A lysine in a helix of the phage tail protein stands out at this site: the second heavy-chain loop of the starting antibody Fv meets it with backbone hydrogen bonds, close packing and a salt bridge.

Target sequence: MSKLEREAMATYLDSTFKRVVASASWVLVGDDIEDMSVELNPDTETTKNILGQTKTRDNGYEPSMDADPFYADPDNKLYPVLRDIALERKKGDACKTLMLEVIVEDTAATNHLAYVREVIVKPQSYGGDTAGLNIPFAVSEDGKFTKGYVSAASLKTGTPEFNEGAAPASDKSTSLA

Starting Fv: VH: QVQLQESGPGLVKPSETLSLTCTVSGFSRLPKAVHWVRQAPGKGLEWLGVIYVLLPDKYNTPFTSRLTISVDTSKNQFSLKLSSVTAADTAVYYCARQERGALDHWGQGTLVTVSS VL: EIVLTQSPDFQSVTPKEKVTITCRASQSVYNYLHWYQQKPDQSPKLLIKHATTLESGIPSRFSGSGSGTDFTLTINSLEAEDAATYYCQQWRSYPRTFGQGTKLEIK

A model of the two together, with the target as the first chain:
Amino acid sequence: MSKLEREAMATYLDSTFKRVVASASWVLVGDDIEDMSVELNPDTETTKNILGQTKTRDNGYEPSMDADPFYADPDNKLYPVLRDIALERKKGDACKTLMLEVIVEDTAATNHLAYVREVIVKPQSYGGDTAGLNIPFAVSEDGKFTKGYVSAASLKTGTPEFNEGAAPASDKSTSLA
Amino acid sequence: QVQLQESGPGLVKPSETLSLTCTVSGFSRLPKAVHWVRQAPGKGLEWLGVIYVLLPDKYNTPFTSRLTISVDTSKNQFSLKLSSVTAADTAVYYCARQERGALDHWGQGTLVTVSS
Amino acid sequence: EIVLTQSPDFQSVTPKEKVTITCRASQSVYNYLHWYQQKPDQSPKLLIKHATTLESGIPSRFSGSGSGTDFTLTINSLEAEDAATYYCQQWRSYPRTFGQGTKLEIK
């Protein structure tokens, strides 16, 4: 039993921008695992009819993630793609890639819950400093997701392997037996 | 109150293995990354490595064959082992928490002397 | 590996003076540079992160500037308690190297 176990999240972008999970080249967003939270932005409406009766409607969630400004590292696989998007003013499908989110609810678990989502990546600006070009960018979700898992071992190698299907509490098979 | 505290033997013989433990308390959660840094007497700071809970560990190049860093989440402990030590490994050893891309909390350090 | 070179190695200073310490990186580290203060027989203490951001609880007389390869730590009006050794550290790449240190002493 661990008193310090907490939820954590690691976020990766597919640097190939091909939107094919099997060939994705995952690049960690950020230099460490920090408390990254997704604002779920619940959307509910409360109304009253002419009899004074209260009704509440649940409109679901509008997820977003604030991507803090990052200086694009020239050694980072994302840099050439972000550079080309910014300098060539690309739009539409050229700005779309996959995002892998790994949710760690138990640091001792052998498999962690994970999601792959289609996202839109937009450079916010570009400019030089005394040492190089900096390209801060934002990430927004614009698509469906695939639920699956990533093994703790593949995370530790730096090349996470996404597996579609049931969460990591057991093996990949159905647990109804 | 966030605290990191290094512990281990103060004296290690040449050619043996130096073993240290960093015990973490006062956090609402286990640190996601802990670094080890050492300082030889009268010298500057030398980064040794980092262990991540979820990411690949990293070691400073001169130490890749001699250094092992590990975590025991059940004990809230981060450990360092440095093999085949010499007098050049005499130093104060620190553990430090990584938070938002910097080392914001440091242990008090523990002196390890390598001597016959 | 990115080498950080601090200047000066040592400086004897008078209270109330403005003190400037420099750190030069062998290649760009963008803004991924931190400053630490280490008083005698104490652990290092984070002062400035990401080149310019003052850590909570650090006096406003400390400031950082620069980007890329050239960085400066400034102490605007030195206090006696600021006698310490100051280190820069880069966070662009592994290993997370430190500068060699700059020791400040009060006259």
């Amino acid at each position: 039993m661990s008193k310090l176990e907490r939820e954590a999240m690691a976020t990766y972008l597919d640097s190939t921008f091909k939107r094919v999970v099997a060939s994705a080249s995952w690049v960690l967003v950020g230099d460490d695992i920090e408390d990254m939270s997704v604002e779920l932005n619940p959307d509910t409406e409360t109304t009253k009819n002419i009899l004074g009766q209260t009704k509440t409607r649940d409109n679901g969630y509008e997820p977003s993630m604030d991507a803090d400004p990052f200086y694009a590292d020239p050694d980072n696989k994302l840099y050439p793609v972000l550079r080309d998007i910014a300098l060539e003013r690309k739009k539409g499908d050229a700005c779309k890639t996959l995002m892998l989110e790994v949710i760690v609810e138990d640091t001792a678990a052998t498999n962690h819950l994970a999601y792959v989502r289609e996202v839109i990546v937009k450079p916010q600006s570009y400019g030089g400093d005394t040492a190089g070009l900096n390209i801060p960018f934002a990430v927004s979700e614009d698509g469906k997701f695939t639920k699956g898992y990533v093994s703790a071992a593949s995370l530790k190698t730096g090349t996470p392997e996404f597996n579609e299907g049931a969460a990591p509490a057991s093996d990949k098979s159905t647990s109804l037996a | 109150q966030v605290q990191l505290q290094e512990s281990g033997p103060g004296l290690v013989k040449p050619s043996e293995t130096l073993s240290l433990t960093c015990t973490v308390s006062g956090f609402s959660r286990l640190p996601k990354a802990v670094h080890w840094v050492r300082q030889a007497p009268g010298k500057g700071l030398e980064w040794l490595g980092v262990i991540y809970v979820l990411l690949p560990d990293k070691y400073n190049t001169p130490f890749t064959s001699r250094l092992t860093i590990s975590v025991d989440t059940s004990k809230n402990q981060f450990s360092l082992k440095l093999s085949s030590v010499t007098a050049a490994d005499t130093a104060v050893y620190y553990c430090a928490r990584q938070e938002r891309g910097a080392l914001d909390h440091w242990g008090q350090g523990t002196l390890v002397t390598v001597s016959s | 590996e990115i080498v950080l070179t601090q200047s000066p190695d040592f400086q004897s200073v008078t209270p109330k003076e403005k003190v400037t310490i420099t750190c030069r990186a062998s290649q760009s580290v963008y803004n991924y540079l931190h400053w630490y203060q280490q008083k005698p027989d104490q652990s290092p203490k984070l002062l400035i992160k990401h080149a310019t951001t003052l850590e909570s609880g650090i006096p406003s007389r400390f400031s950082g500037s620069g980007s890329g390869t050239d960085f400066t730590l400034t102490i605007n009006s030195l206090e006696a308690e600021d006698a310490a050794t100051y280190y820069c550290q880069q966070w662009r790449s592994y290993p997370r190297t430190f500068g060699q240190g700059t020791k400040l002493e009060i006259k």

All structures and binding outcomes here are computed predictions, not measurements. Binder residues carry HC or LC for the heavy or light chain, and unprefixed residues are the target's. Numbering runs sequentially along each chain.

Here HC K32->L raises predicted binding. The lysine, in CDR-H1, lies against A8, I33 and E34, while the leucine keeps only I33. The pose shifts and CDR-L1 reaches A131. A nonpolar side chain probably suits the surface around I33 better than a charged one. This variant becomes the incumbent.

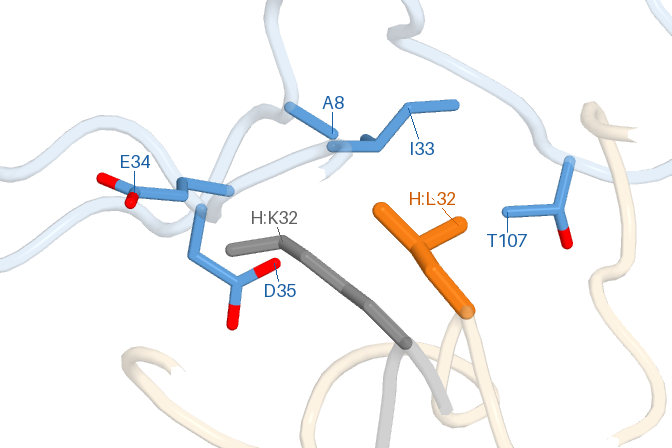
HC K32->L beside A8, I33 and E34, with the old side chain gray, the new one orange and target residues blue. Each close-up shows one of several predicted models, with close polar atoms joined by dashes; the discussion ignores those that don't recur across predictions.

HC R100->K is predicted to be binding-neutral. The arginine has no stable partner, and the lysine only grazes E34. Keeping the charge at a loosely engaged CDR-H3 position seems to matter little, and the incumbent stays.

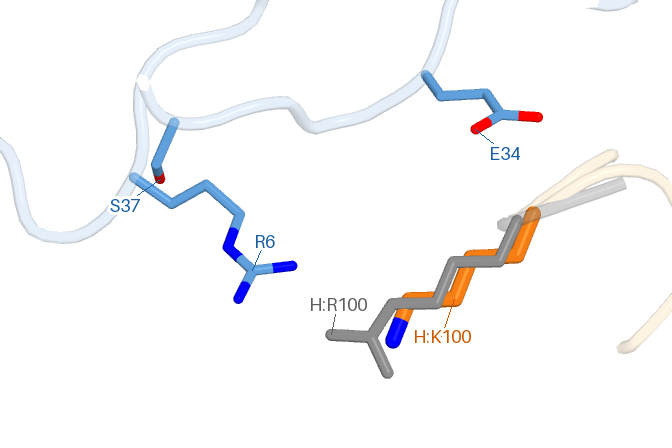
HC R100->K near R6, E34 and S37.

HC R29->P + HC R100->F + LC Y30->F makes modelled binding about the same. The proline gives up a salt bridge to D35 and a hydrogen bond to the R6 backbone, resting instead on K3, L4 and E5. HC F100 skims D35 and S37, while LC F30 trades Y71, A131 and a bond to A72 for packing against N134. Gains and losses may cancel, and nothing is carried forward.

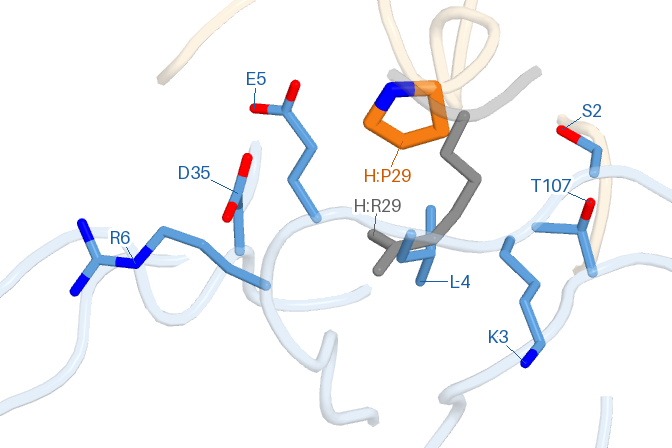
HC R29->P with K3, L4, E5, R6 and D35.

The binder is changed by HC L54->S + HC Q98->K + LC Y30->L, and predicted binding is impaired. HC L54 occupies a largely hydrophobic pocket of I33, V104, H112, A152 and L155, which serine hardly reaches. HC K98 turns a hydrogen bond with D32 into a salt bridge, and LC L30 retains only Y71. The emptied pocket is a plausible cause, though it is not tested alone.

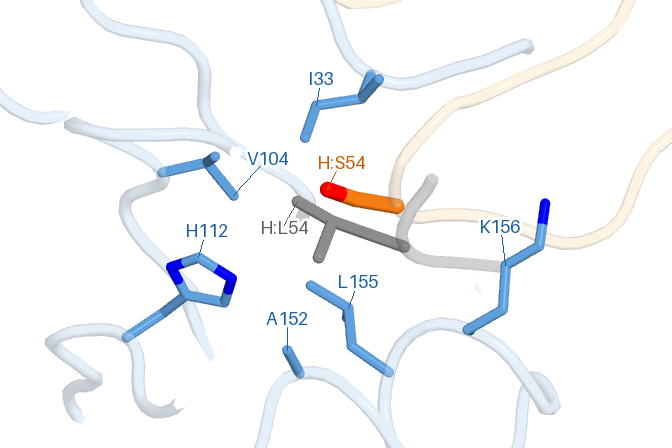
HC L54->S among I33, V104, H112, A152 and L155.

Here HC L30->W + HC L54->W + HC L55->G sharply lowers predicted binding. No reliable pose emerges, so there are no new contacts to interpret. In the incumbent, HC L30 brushes T107, HC L54 sits in its pocket and HC L55 covers L28 and I33. Tryptophan may overfill the pocket, and glycine would leave the adjoining patch bare.

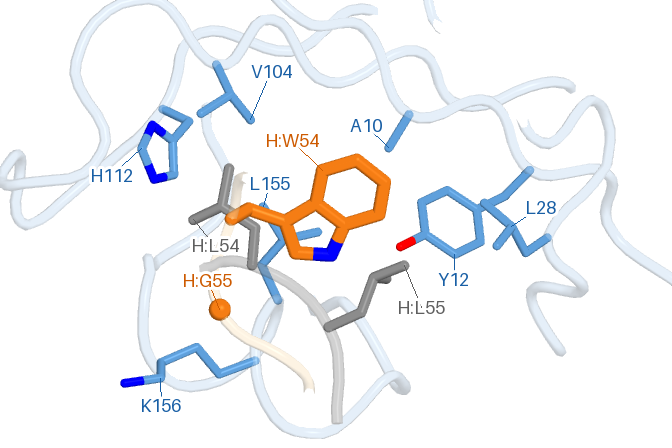
HC L54->W + HC L55->G with L28, V104, H112, L155 and K156.

HC E99->Y + LC N31->K + LC Y94->R is a large gain for predicted binding. HC E99 holds a negative charge close to D35, whereas the tyrosine lies against that aspartate and hydrogen-bonds to E5. Both light-chain positions previously lack a stable partner. In the shifted pose, LC K31 pairs with D68, and LC R94 forms salt bridges with D31 and D32 while bonding to the D31 backbone. Each change plausibly suits this acidic surface, so the credit stays with the set, and all three enter the incumbent.

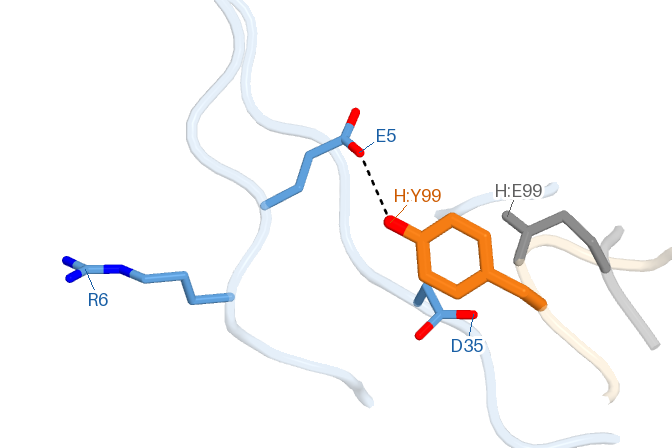
HC E99->Y beside E5, R6 and D35.

HC L30->F + HC R100->S + LC S93->G makes computed binding stronger. HC F30 keeps the leucine's packing and backbone bond to T107. HC R100 by now pairs with E5 but also sits near the positive K3; serine drops both interactions and keeps the backbone bond to D35. LC position 93 makes no lasting contact either way. Nearby, HC S28 gains a hydrogen bond to E5 and HC R29 settles against E105, so better seating of CDR-H1 may contribute. This variant is the new incumbent.

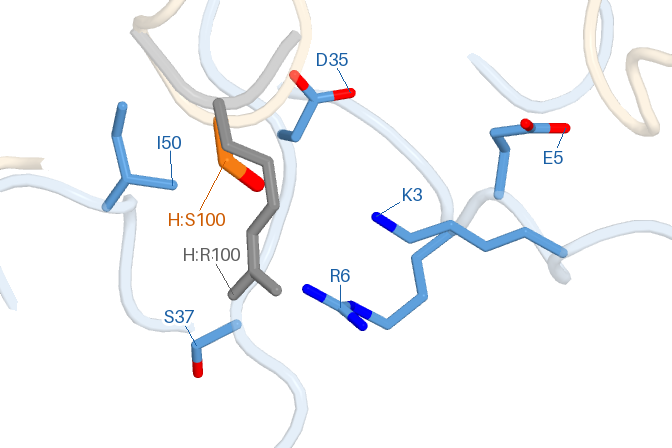
HC R100->S with K3, E5 and D35.

The binder is changed by HC L32->Y + HC L55->F + LC R96->G. What follows for predicted binding is severe impairment. The aromatic rings touch more of the target, HC Y32 adding V104 and T107 and HC F55 adding A10. However, glycine removes the salt bridges from LC R96 to D31 and D32, and the pose moves, costing CDR-H1 contacts with E5, D35 and E105. Lost charge pairing, crowding or both could be responsible.

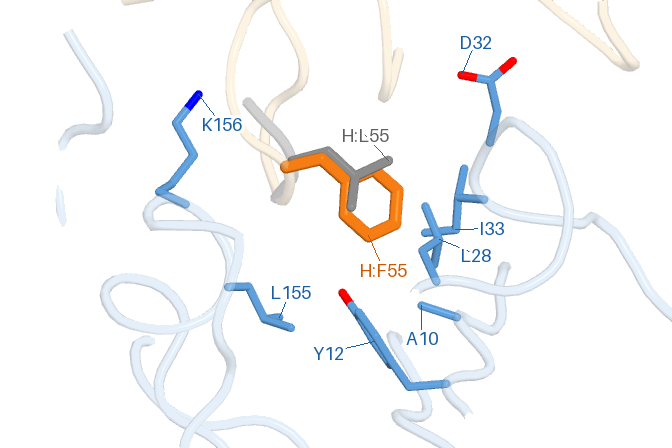
HC L55->F among A10, L28, D32, I33 and K156.

Here HC L55->V + LC Y30->D + LC Y32->L greatly lowers expected binding. Valine keeps I33 and the backbone bond to K156 but falls short of L28 and D32. LC D30 loses the tyrosine's hold on Y71 and N134, while LC L32 still meets L51. The salt bridge from LC K31 to D68 also goes, perhaps disturbed by the new acid next door.

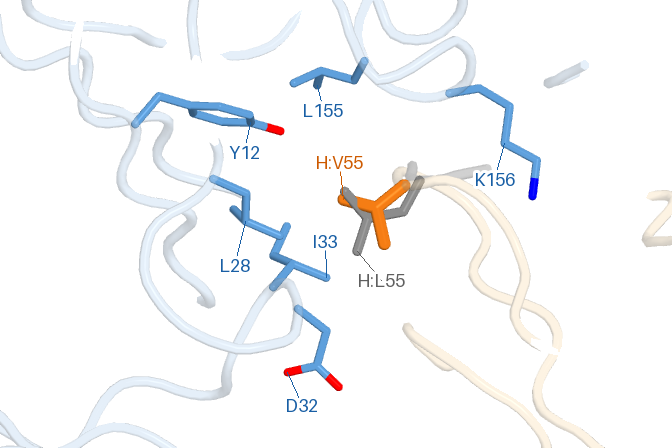
HC L55->V with L28, D32, I33 and K156.

HC L32->Y + LC Y32->A + LC R92->S is a loss for modelled binding. HC Y32 keeps A8 and I33 and adds a hydrogen bond to D35, and LC A32 stays on L51, gaining a backbone bond. LC S92 forfeits the arginine's salt bridge to D73, and HC Y52 comes away from I33. The new hydrogen bonds apparently do not repay what is lost.

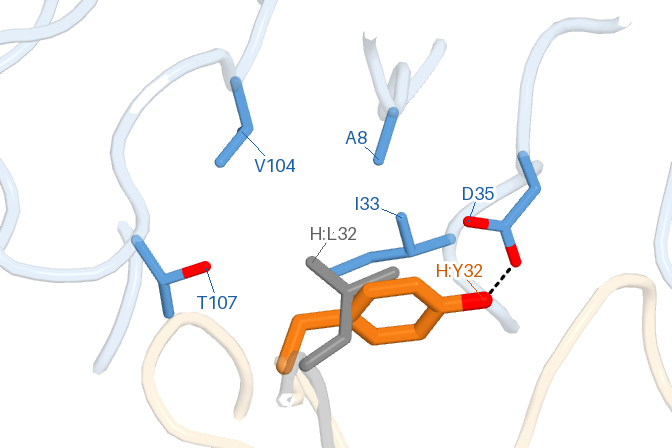
HC L32->Y beside A8, I33 and D35.

HC S28->Y + HC P31->Q + LC Y30->E makes predicted binding much weaker. HC S28 hydrogen-bonds closely with E5, which the bulkier tyrosine only grazes. HC position 31 remains at the edge of T107, and LC E30 lets go of Y71 and N134. As the pose shifts, HC R29 loses D35 and E105, suggesting that the first loops of both chains are unsettled.

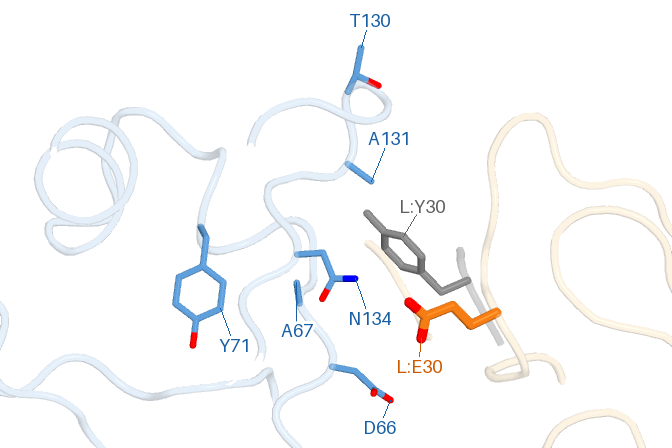
LC Y30->E near Y71, A131 and N134.

With HC F27->L + HC Y99->R + LC Y30->D, what follows for computed binding is a large impairment. The change at HC F27 removes only a faint touch on E5. HC R99 stays against E5 but lacks the tyrosine's packing on D35 and bond to the R6 backbone. LC D30 hydrogen-bonds to Y71 while losing N134, and the salt bridge from LC R94 to D32 disappears. Arginine forms no salt bridge here despite its acidic neighbours, so fit may count for more than charge at this position.

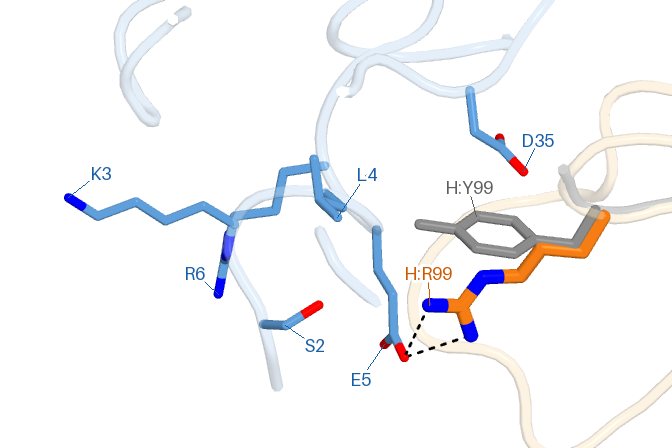
HC Y99->R with E5, R6 and D35.

Here HC V53->D + LC Y30->I + LC E55->Y lowers predicted binding steeply. HC V53 rests on T107 and L176, while aspartate merely skims T107 and K156, probably because a carboxylate is costly to bury there. LC I30 keeps Y71 but not the bond to N134, and LC position 55 stays outside the interface. The binder shifts, weakening the hold of CDR-H1 on D35, E105 and T107.

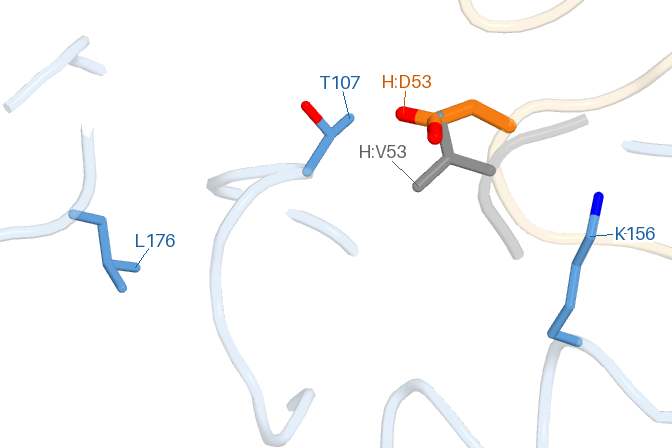
HC V53->D beside T107, K156 and L176.

HC F27->N + HC L54->Y + LC R94->Y is a heavy loss for expected binding. HC N27 makes no stable contact, where phenylalanine makes very little. HC Y54 keeps V104 and L155 but leaves H112 and A152 for A8, A10 and I33, as though too large for the pocket. LC Y94 hydrogen-bonds to D32 and the D31 backbone but cannot replace the salt bridges. The pose again shifts at the expense of CDR-H1.

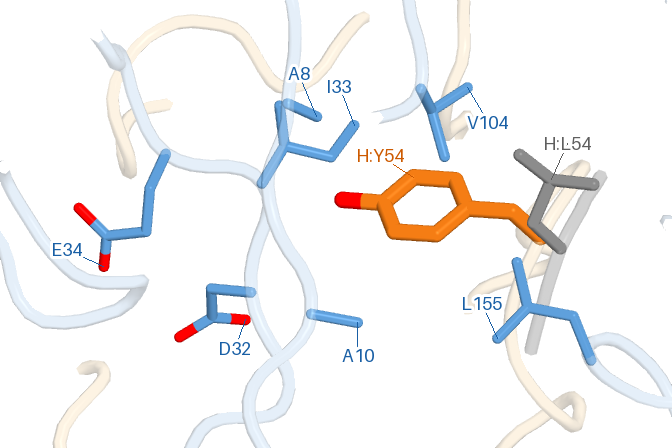
HC L54->Y among A8, A10, I33, V104 and L155.

HC L32->F + LC Y32->S + LC R96->P makes modelled binding far weaker. Phenylalanine extends from A8 and I33 to V104 and T107, but LC S32 leaves L51 and LC P96 abandons D31 and D32. LC K31 also loses D68. Although LC R92 picks up D31, this variant echoes the glycine one in suggesting that LC R96 is hard to replace.

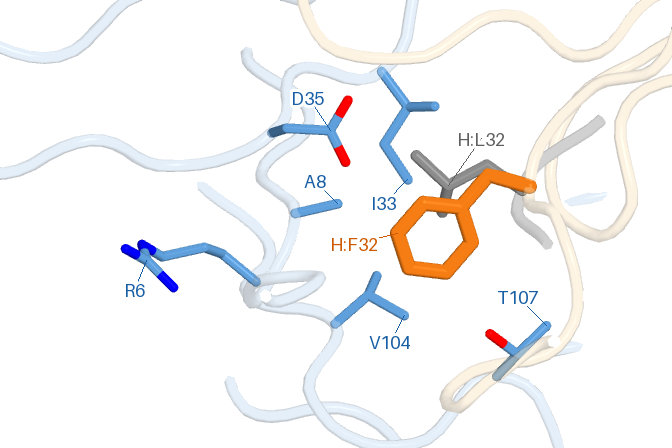
HC L32->F with A8, I33, V104 and T107.

The binder is changed by HC L32->K + HC Y99->R + LC Y30->F, and predicted binding is strongly impaired. The lysine touches A8 but not I33, HC R99 finds no steady partner, and LC F30 moves from Y71 and N134 to G132. CDR-H1 sheds contacts with E5, E105 and T107 in the altered pose. The earlier single change favouring HC L32 makes the lysine a likely contributor.

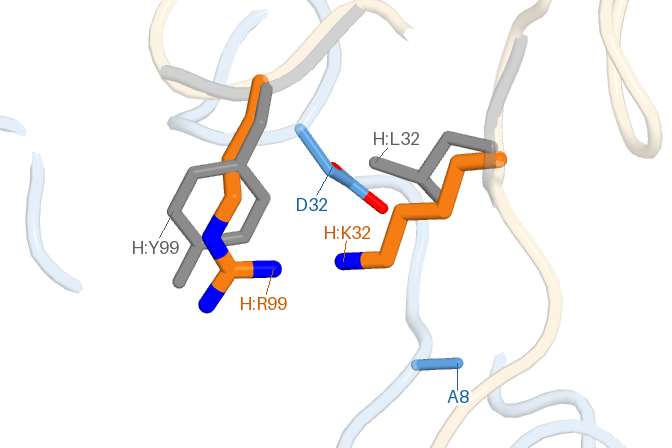
HC L32->K + HC Y99->R near A8 and D32, with the old binder laid onto the new pose.

The best design overall is the incumbent carrying HC L30->F + HC K32->L + HC E99->Y + HC R100->S + LC N31->K + LC S93->G + LC Y94->R. It is predicted to bind far better than the start, with a confidently modelled interface.

Final Fv: VH: QVQLQESGPGLVKPSETLSLTCTVSGFSRFPLAVHWVRQAPGKGLEWLGVIYVLLPDKYNTPFTSRLTISVDTSKNQFSLKLSSVTAADTAVYYCARQYSGALDHWGQGTLVTVSS VL: EIVLTQSPDFQSVTPKEKVTITCRASQSVYKYLHWYQQKPDQSPKLLIKHATTLESGIPSRFSGSGSGTDFTLTINSLEAEDAATYYCQQWRGRPRTFGQGTKLEIK

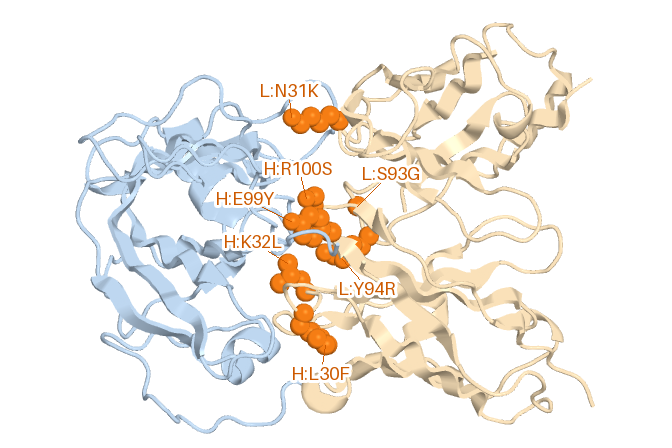
The final complex, with the target pale blue, the binder pale orange and side chains that differ from the start as orange spheres.

The predictions favour a binder that meets this target's acids with positive light-chain residues: LC R94 and LC R96 at D31 and D32, LC K31 at D68, and LC R92 at D73. On the nonpolar surface they favour medium-sized aliphatic side chains, with HC L32 on A8 and I33, HC V53 on T107 and L176, HC L54 in the pocket by V104 and L155, and HC L55 on L28 and I33. Around these, the CDR-H2 backbone and HC D57 hold K156, HC S28 bonds to E5, HC F30 lies on T107, and HC Y99 spans E5 and D35 beside a small HC S100. LC Y30 supplies both a ring for Y71 and a hydrogen bond to N134, although one variant tolerates phenylalanine there.

The same predictions argue against removing the CDR-L3 arginines, resizing the interface leucines of the heavy chain, placing a charge at HC positions 32, 53 or 99, or putting an acid at LC position 30. Of these preferences, only leucine over lysine at HC position 32 rests on a single change; the rest are inferred from changes made together.